Nanobody design against an Alteromonadaceae MarR-type protein

The target is an HTH marR-type domain-containing protein from Alteromonadaceae, and the sequence used here may be a single domain of it. The site is mostly helical, with a hydrophobic patch bordered by glutamates. All structures and outcomes below are computational predictions, not measurements.

Target sequence: MVVGDFGKLIALVRNLMMAKLDDALKAYDLTSSQYGVLKTIVESKADTLATLCETMQHDKGAMSRILSRMEEKSLIVRKPCPDDGRAFKLALSDKALALYPQTVELVEEIYGQALKGAEPAEREQFFSVLEKCRDNLS

Starting nanobody (VHH): QVQLVESGGGLVQAGGSLRLSCVVSGSTLSRNIFGWYRQAPGKQRELVAAILRGDFALYVDSVKGRFTISKDNAKKTVYLQMNSLKPEDTADYFCNLIGGRGRGDDVWGQGTQVTVSS

Here is the predicted structure of the unmutated complex.
């Protein structure tokens, strides 16, 4: 493997993993993109269209469509901002709060399958390199 | 076998506080997701709070800002600190694993009763 293969391999692994996640998440009526939004709201406390797009490095139009579908599925709710009665922030619905922890287990099981055959030290080095890539490109 | 023993419930006046404990045996806290649930008379058991890996905590709206879920890995104990208690919080409280790996187990302890008087 050479450095020139980096972008292609990352894209291929991402696409394969997204397909596996989509299939597994069907049982919860979720897509991998919708799961990603829930995770970002929970872990990064990003709760507006703007902050979600920035955090996830996602196109605003595409994110808006994802959020609309999530509202239709009763996965997220809009809450009035205390400072501005016309502004809204996003939160997980009670439905999403009940199912999200189980989906975390499912998603992490798939990540474990993807890393199968990698020794613990090899996994640690892999994560370390990914974190450096994230930091260098931020 | 995972075993869960809840304690710390009791009778308390509105506005008061209680701390529930859940001692877990047969599993590790650090690798599992835990939730506190409650069941009022005639109602379905509902999730109240969850603690995910990385200590991310989730709360339903009715308890947010009043309840705090936490864990102590050394003591194998999951806690629920309940402040500013309301009569609506009256229920049997249970802890449980959420999404156990490779199992379909639905293991529940006896629970601990919380009664909040006016």
């Amino acid at each position: 493997m050479v450095v020139g293969d980096f972008g292609k391999l990352i894209a291929l692994v991402r696409n394969l993993m997204m397909a596996k996640l989509d299939d597994a998440l069907k049982a919860y009526d979720l897509t991998s993109s919708q799961y990603g939004v829930l995770k970002t709201i929970v872990e990064s406390k990003a709760d507006t269209l703007a902050t979600l797009c920035e955090t996830m490095q996602h196109d605003k139009g595409a994110m808006s469509r994802i959020l609309s579908r999530m509202e239709e599925k009763s996965l997220i709710v809009r809450k009035p901002c205390p400072d501005d009665g016309r502004a809204f922030k996003l939160a997980l619905s009670d439905k999403a709060l009940a199912l999200y922890p189980q989906t975390v287990e499912l998603v992490e099981e798939i990540y474990g399958q993807a890393l199968k055959g990698a020794e613990p030290a090899e996994r640690e080095q892999f994560f370390s390199v990914l974190e450096k890539c994230r930091d260098n490109l931020s | 076998q995972v075993q869960l023993v809840e304690s710390g419930g009791g009778l308390v006046q509105a506005g008061g506080s209680l701390r529930l404990s859940c001692v877990v045996s047969g599993s590790t806290l650090s690798r599992n997701i835990f939730g506190w649930y409650r069941q009022a008379p005639g109602k379905q058991r509902e999730l109240v709070a969850a603690i995910l890996r990385g200590d991310f905590a989730l709360y339903v709206d009715s308890v947010k800002g009043r309840f705090t879920i936490s864990k102590d890995n050394a003591k194998k104990t999951v806690y629920l600190q309940m402040n500013s208690l309301k009569p609506e919080d009256t229920a049997d409280y249970f802890c449980n694993l959420i999404g156990g790996r490779g199992r379909g187990d639905d293991v529940w302890g006896q629970g601990t009763q919380v009664t909040v008087s006016s």

Numbering is sequential along each chain and follows no antibody scheme. In the starting model, binder Ala50, Leu52 and Leu58 of CDR2 and Ile98 of CDR3 gather around target Pro101. Binder Ile33 of CDR1 lies against target Val104 and Glu105, and binder Phe56 of CDR2 against target Glu43. Salt bridges join binder Arg53 to target Glu105 and Glu108, and binder Asp61 to target Lys79. Each round alters the best design so far, called the reference, and is compared with it.

Round 1 sets L52V/L58E against the reference, and predicted binding is weaker. In the reference, both CDR2 leucines touch target Tyr100 and Pro101, and binder Leu58 also reaches target Val42 and Leu97. The variant cannot be placed reliably on the target. Shortening one side chain and putting a charge on the other probably suits this hydrophobic patch poorly, though the two effects cannot be separated. Neither change is kept.

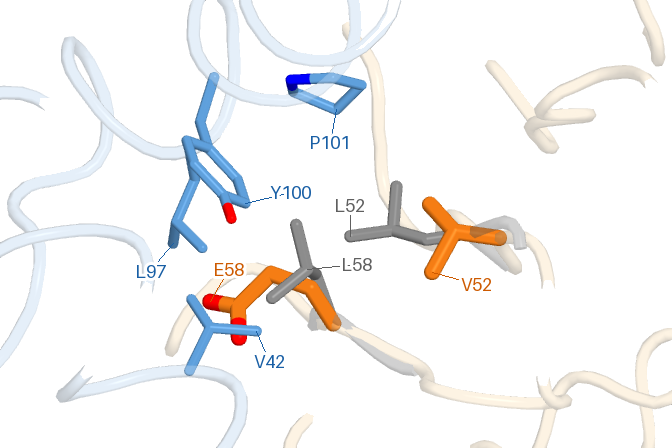
L52V/L58E laid onto the reference pose near target Val42, Leu97, Tyr100 and Pro101, with old side chains gray, new ones orange and target residues blue. Throughout, dashed lines are the polar contacts of just the one model drawn; the text goes by what most predictions agree on, which may be fewer bonds.

Round 2 tries I33Y/I98H, which is detrimental as far as predicted binding goes. Binder Ile33 normally rests on target Val104 and Glu105, and binder Ile98 on target Pro101 and Gln102. With more polar aromatic rings at both positions, no dependable pose emerges. The rings may fit badly where branched aliphatic chains sat, and the pair is dropped.

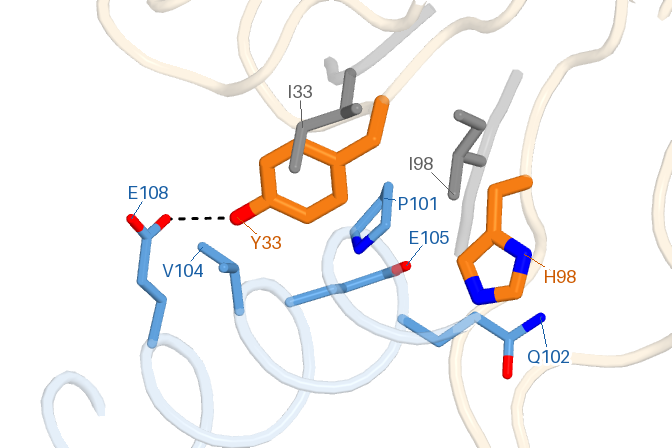
I33Y/I98H beside target Pro101, Gln102, Val104, Glu105 and Glu108.

Round 3 checks L52R, and predicted affinity goes down. Binder Leu52 covers target Tyr100 and Pro101, whereas the arginine variant has no well-defined placement. A long, charged side chain is probably a poor substitute against these two rings. The starting design remains the reference.

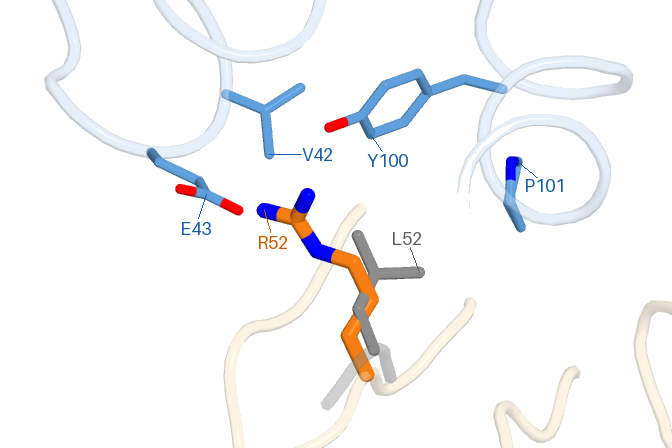
L52R laid onto the reference pose, with target Val42, Glu43, Tyr100 and Pro101.

In round 4, the F56I variant is predicted to bind more tightly than the reference. This CDR2 position leans on target Glu43 both before and after the change, while binder Val60, in the framework, gains a contact with target Asp94. The smaller side chain may let the nanobody settle differently, although the contact at position 56 does not itself explain the gain. F56I is carried forward.

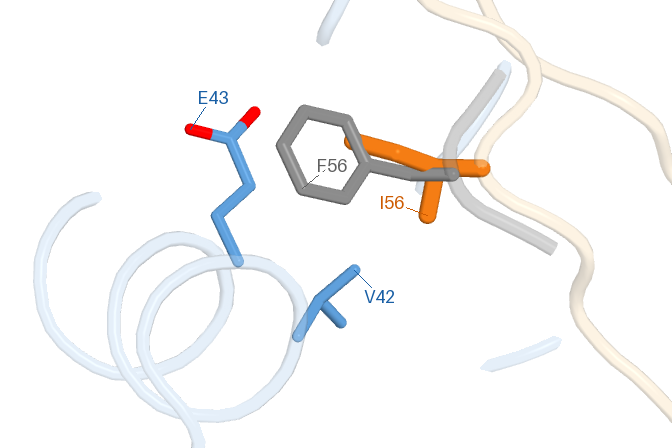
F56I next to target Val42 and Glu43.

If the binder takes I33L, as in round 5, its complex is expected to form far less readily. In the current reference, binder Ile33 touches target Pro101 as well as Val104 and Glu105. Leucine has the same size and similar hydrophobicity, yet gives no trustworthy pose. This suggests that shape matters here, perhaps isoleucine's branch close to the backbone. The isoleucine stays.

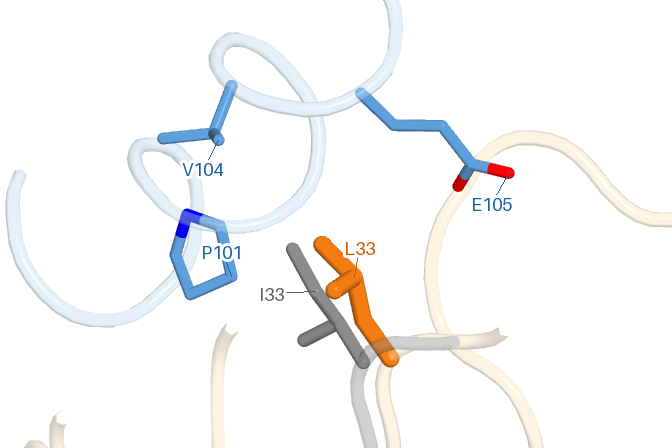
I33L with target Pro101, Val104 and Glu105.

Round 6 compares L52R with the reference that now carries F56I, and predicted binding is far weaker. Leucine's contacts with target Tyr100 and Pro101 again give way to an uncertain placement. The change at binder position 56 apparently does nothing to accommodate a charge on this patch, and L52R is discarded.

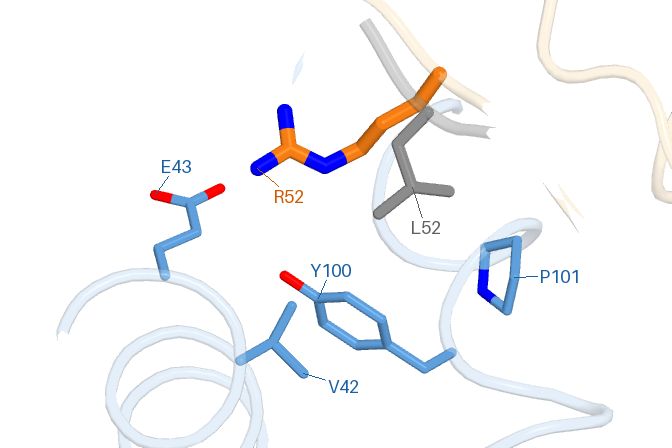
L52R overlaid on the pose of the F56I design, near target Val42, Glu43, Tyr100 and Pro101.

For modelled binding to the target, I98H in round 7 is detrimental. Binder Ile98 contacts target Pro101 and Gln102, and histidine retains only the proline. Elsewhere, binder Leu47 picks up target Leu97, but binder Asp61 loses a backbone hydrogen bond to target Asp94. The flat, polar ring seems to fill this spot less well than isoleucine, and the change is not kept.

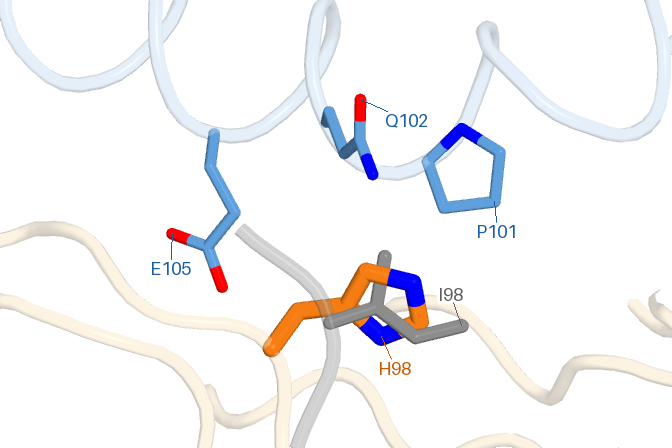
I98H beside target Pro101, Gln102 and Glu105.

Round 8 checks I33N, and predicted affinity falls sharply. Binder Ile33 offers a nonpolar surface to target Pro101, Val104 and Glu105, and with asparagine the complex cannot be modelled with confidence. A likely reason is that an amide is costly to bury without hydrogen-bond partners and, like leucine, lacks isoleucine's shape. The reference stands.

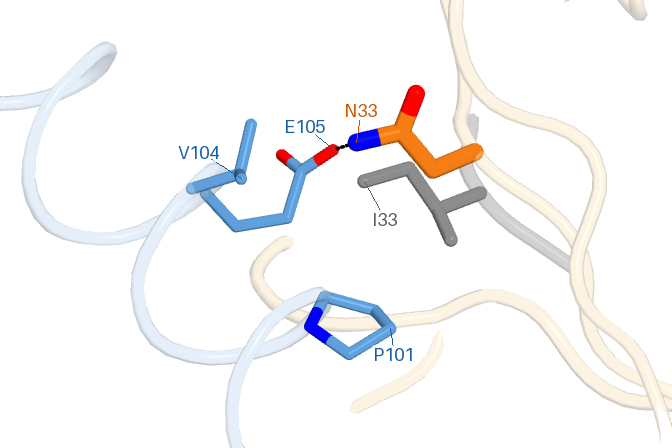
I33N with target Pro101, Val104 and Glu105.

The L52F/I98N variant of round 9 is predicted to bind less tightly than the reference. Both original residues touch target Pro101, one on the Tyr100 side and the other on the Gln102 side. The variant has no reliable pose. Phenylalanine may be too bulky or asparagine too polar, but this round cannot tell which matters. Both are dropped.

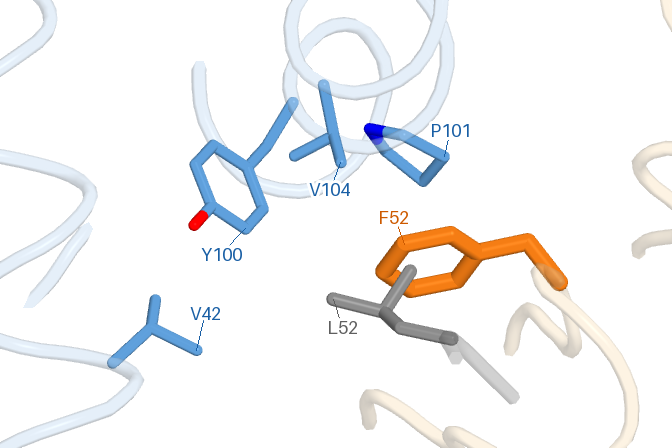
L52F among target Val42, Tyr100, Pro101 and Val104.

With A50L/L52R in round 10, the complex is expected to form less readily. In the reference, binder Ala50 only grazes target Pro101, while binder Leu52 sits on target Tyr100 and Pro101. The variant adopts a different pose. Both new side chains touch target Val42, and the arginine also lies against target Glu43 and hydrogen-bonds to the target backbone at Val42, Glu43 and Ser44. These contacts apparently do not make up for moving the two positions off the proline, and the pair is rejected.

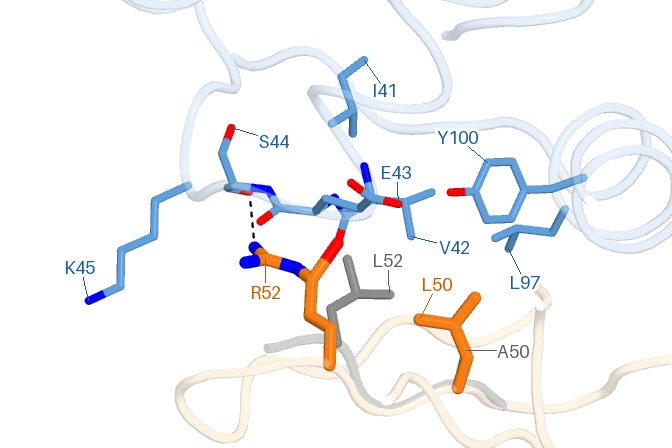
A50L/L52R with the old binder laid onto the new pose, near target Val42, Glu43, Ser44, Leu97 and Tyr100.

Round 11 sets A50N/G99N against the reference, and predicted binding is about equivalent. Where alanine hardly reached target Pro101, binder Asn50 rests on it and hydrogen-bonds to the backbone of target Leu97, a residue that binder Leu47 now also touches. In CDR3, Gly99 brushes target Gln102 and Glu105, but its replacement makes no lasting contact. The changes may offset each other or may both matter little. Neither is carried forward.

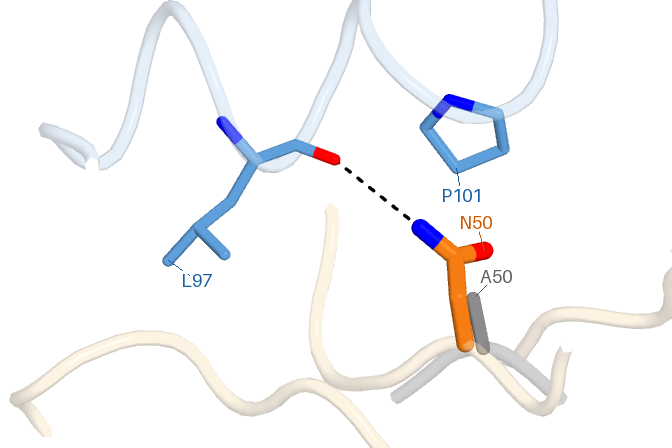
A50N beside target Leu97 and Pro101.

As far as predicted binding goes, R101K in round 12 is neutral. Binder Arg101, in CDR3, forms a salt bridge with target Glu109 in the reference. Lysine keeps the charge but finds no consistent partner, and binder Ile33 loses touch with target Pro101. The bridge may be worth little, as is common for ion pairs exposed to water. The arginine is retained.

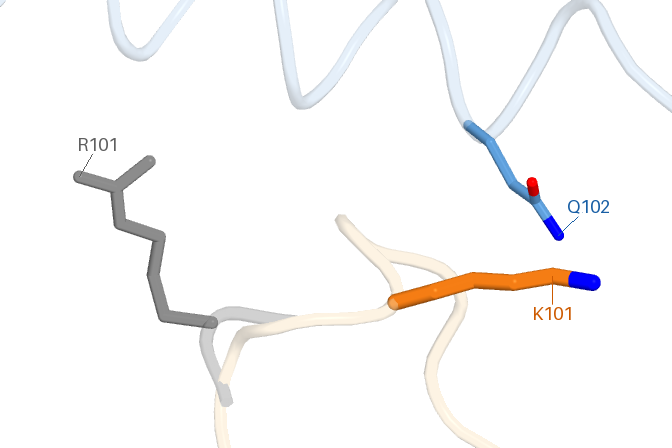
R101K with the old binder laid onto the new pose, near target Gln102.

Round 13 checks L52N/R53T, and predicted affinity drops steeply. These changes remove the CDR2 leucine that covers target Tyr100 and Pro101 and the arginine that pairs with target Glu105 and Glu108. No convincing pose remains. Losing both hydrophobic contact and charge pairing is a plausible cause, though the share of each is unknown. The reference is unchanged.

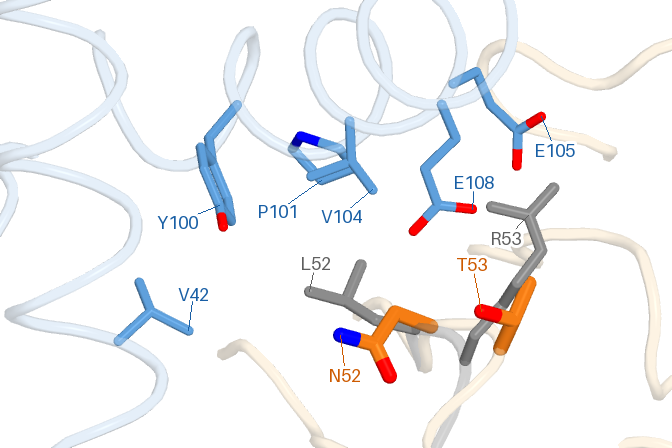
L52N/R53T laid onto the reference pose, with target Tyr100, Pro101, Glu105 and Glu108.

In round 14, the I98L variant is predicted to bind less tightly than the reference. Binder Ile98 fits against target Pro101 and Gln102, and its isomer leaves the nanobody's position uncertain. Together with the histidine result, this suggests that the spot favors isoleucine's shape and that hydrophobicity alone is not enough. The change is dropped.

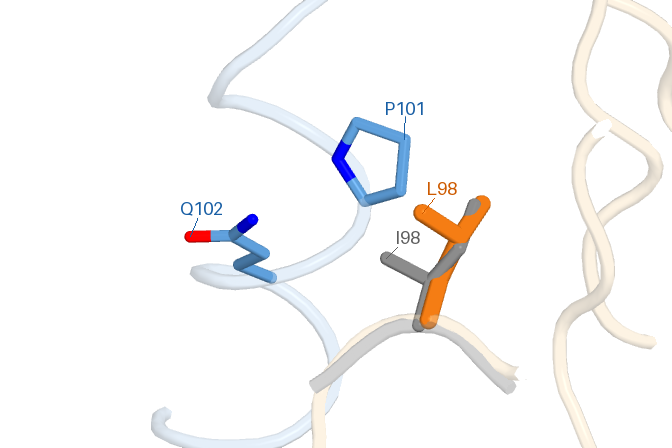
I98L next to target Pro101 and Gln102.

If the binder takes I33V/A50R, as in round 15, the complex is expected to form far less readily. Valine trims the side chain that meets target Pro101, Val104 and Glu105, while arginine puts bulk and charge where alanine just reaches that proline. The variant cannot be positioned with confidence. Lost packing, crowding or both could be responsible, and neither change is kept.

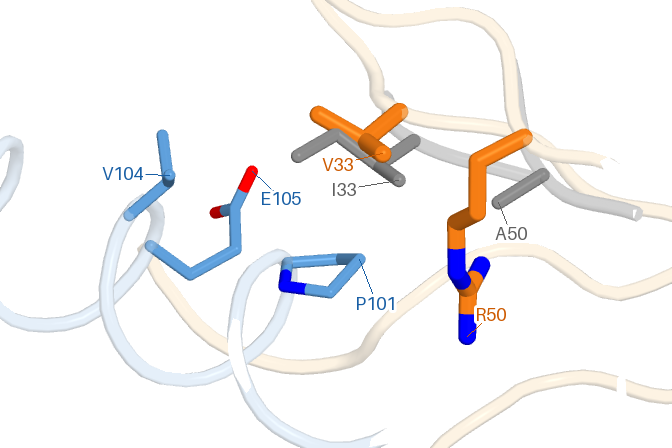
I33V/A50R with target Pro101, Val104 and Glu105.

Round 16 compares G99R/G100S with the reference, and predicted binding is stronger. In CDR3, Arg99 only skims target Gln102 and Glu105, as the glycine did. Binder Ser100 replaces a glycine with no stable contact, lies against target Glu105 and Leu106, and hydrogen-bonds to target Glu109. Binder Arg101 gains a backbone hydrogen bond to target Tyr28 and binder Arg103 a salt bridge to target Glu109, while binder Ile33 loses target Pro101. The contacts point to the serine, but a stiffer loop or more positive charge near the glutamates could also help. Both changes enter the reference.

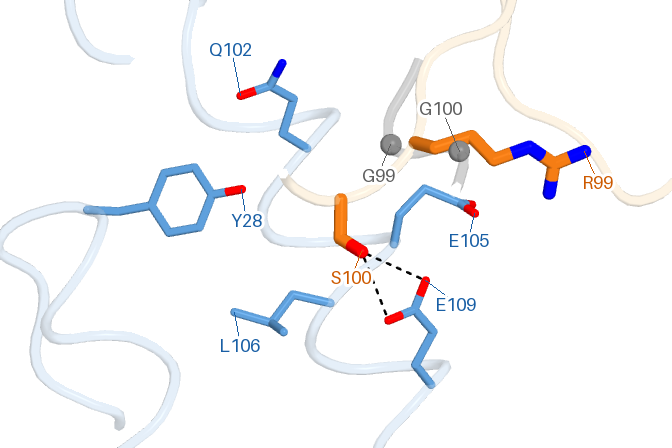
G99R/G100S with the old binder laid onto the new pose, near target Tyr28, Gln102, Glu105, Leu106 and Glu109.

For predicted binding, D55G/G102R in round 17 is beneficial. Binder position 55, in CDR2, has no persistent target contact as either residue. In CDR3, Arg102 rests on target Leu106, presumably through its aliphatic stem, where glycine had no regular partner. Binder Arg101 gains a hydrogen bond to target Gln102, while binder Leu52 loses target Tyr100 and binder Arg103 loses its salt bridge to target Glu109. Both changes make the binder more positive, which may suit this acidic surface, so neither can take sole credit. Both are kept.

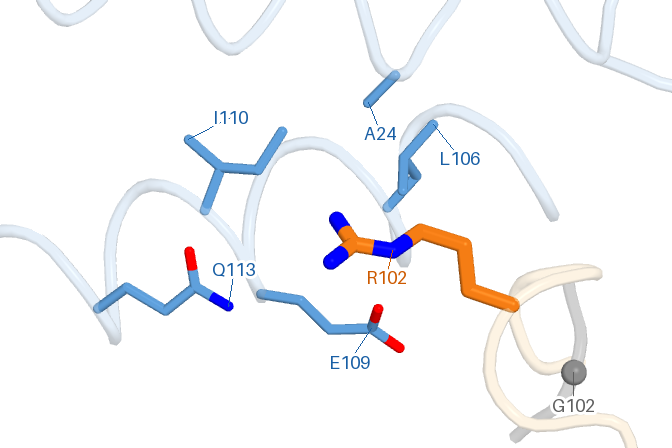
G102R with the old binder laid onto the new pose, near target Ala24, Leu106, Glu109, Ile110 and Gln113.

The best design overall carries D55G/F56I/G99R/G100S/G102R. It is predicted to bind far better than the start, and its interface is modelled with moderate confidence.

Final nanobody: QVQLVESGGGLVQAGGSLRLSCVVSGSTLSRNIFGWYRQAPGKQRELVAAILRGGIALYVDSVKGRFTISKDNAKKTVYLQMNSLKPEDTADYFCNLIRSRRRGDDVWGQGTQVTVSS

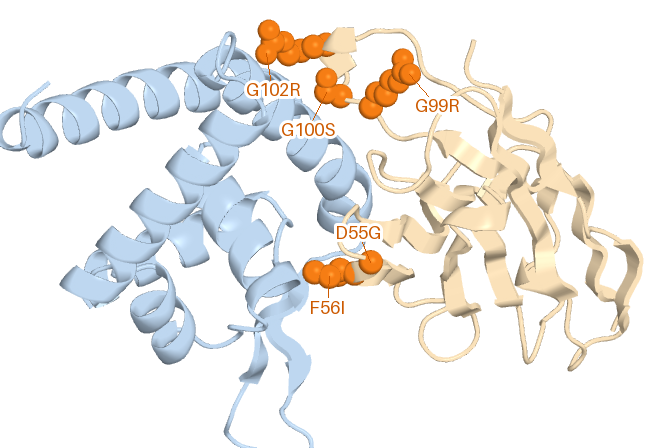
The whole final complex, with the target pale blue, the binder pale orange and the side chains that differ from the start as orange spheres.

The predictions favor a binder that fits aliphatic side chains around target Pro101 and its neighbors. Binder positions 33 and 98 do best with isoleucine, and even leucine falls short at each. Binder Leu58 covers target Val42, Leu97 and Pro101, and isoleucine is preferred to phenylalanine at binder position 56, against target Glu43. Binder Leu52 is also worth keeping: it is not among the final model's main contacts, but every variant that replaces it fares worse.

Around this core, the predictions favor positive and hydrogen-bonding groups. Binder Arg53 pairs with target Glu105 and Glu108, and the small polar Ser100 of CDR3 bonds to target Glu109. Binder Arg101 reaches target Ala27, Tyr28 and Gln102, while binder Arg102 and Arg103 lie against target Leu106 and Glu109, respectively. The models argue against moving charged, polar or aromatic side chains into the aliphatic core at binder positions 33, 52, 58 and 98, although some of that evidence, including all of it for position 58, comes from paired changes.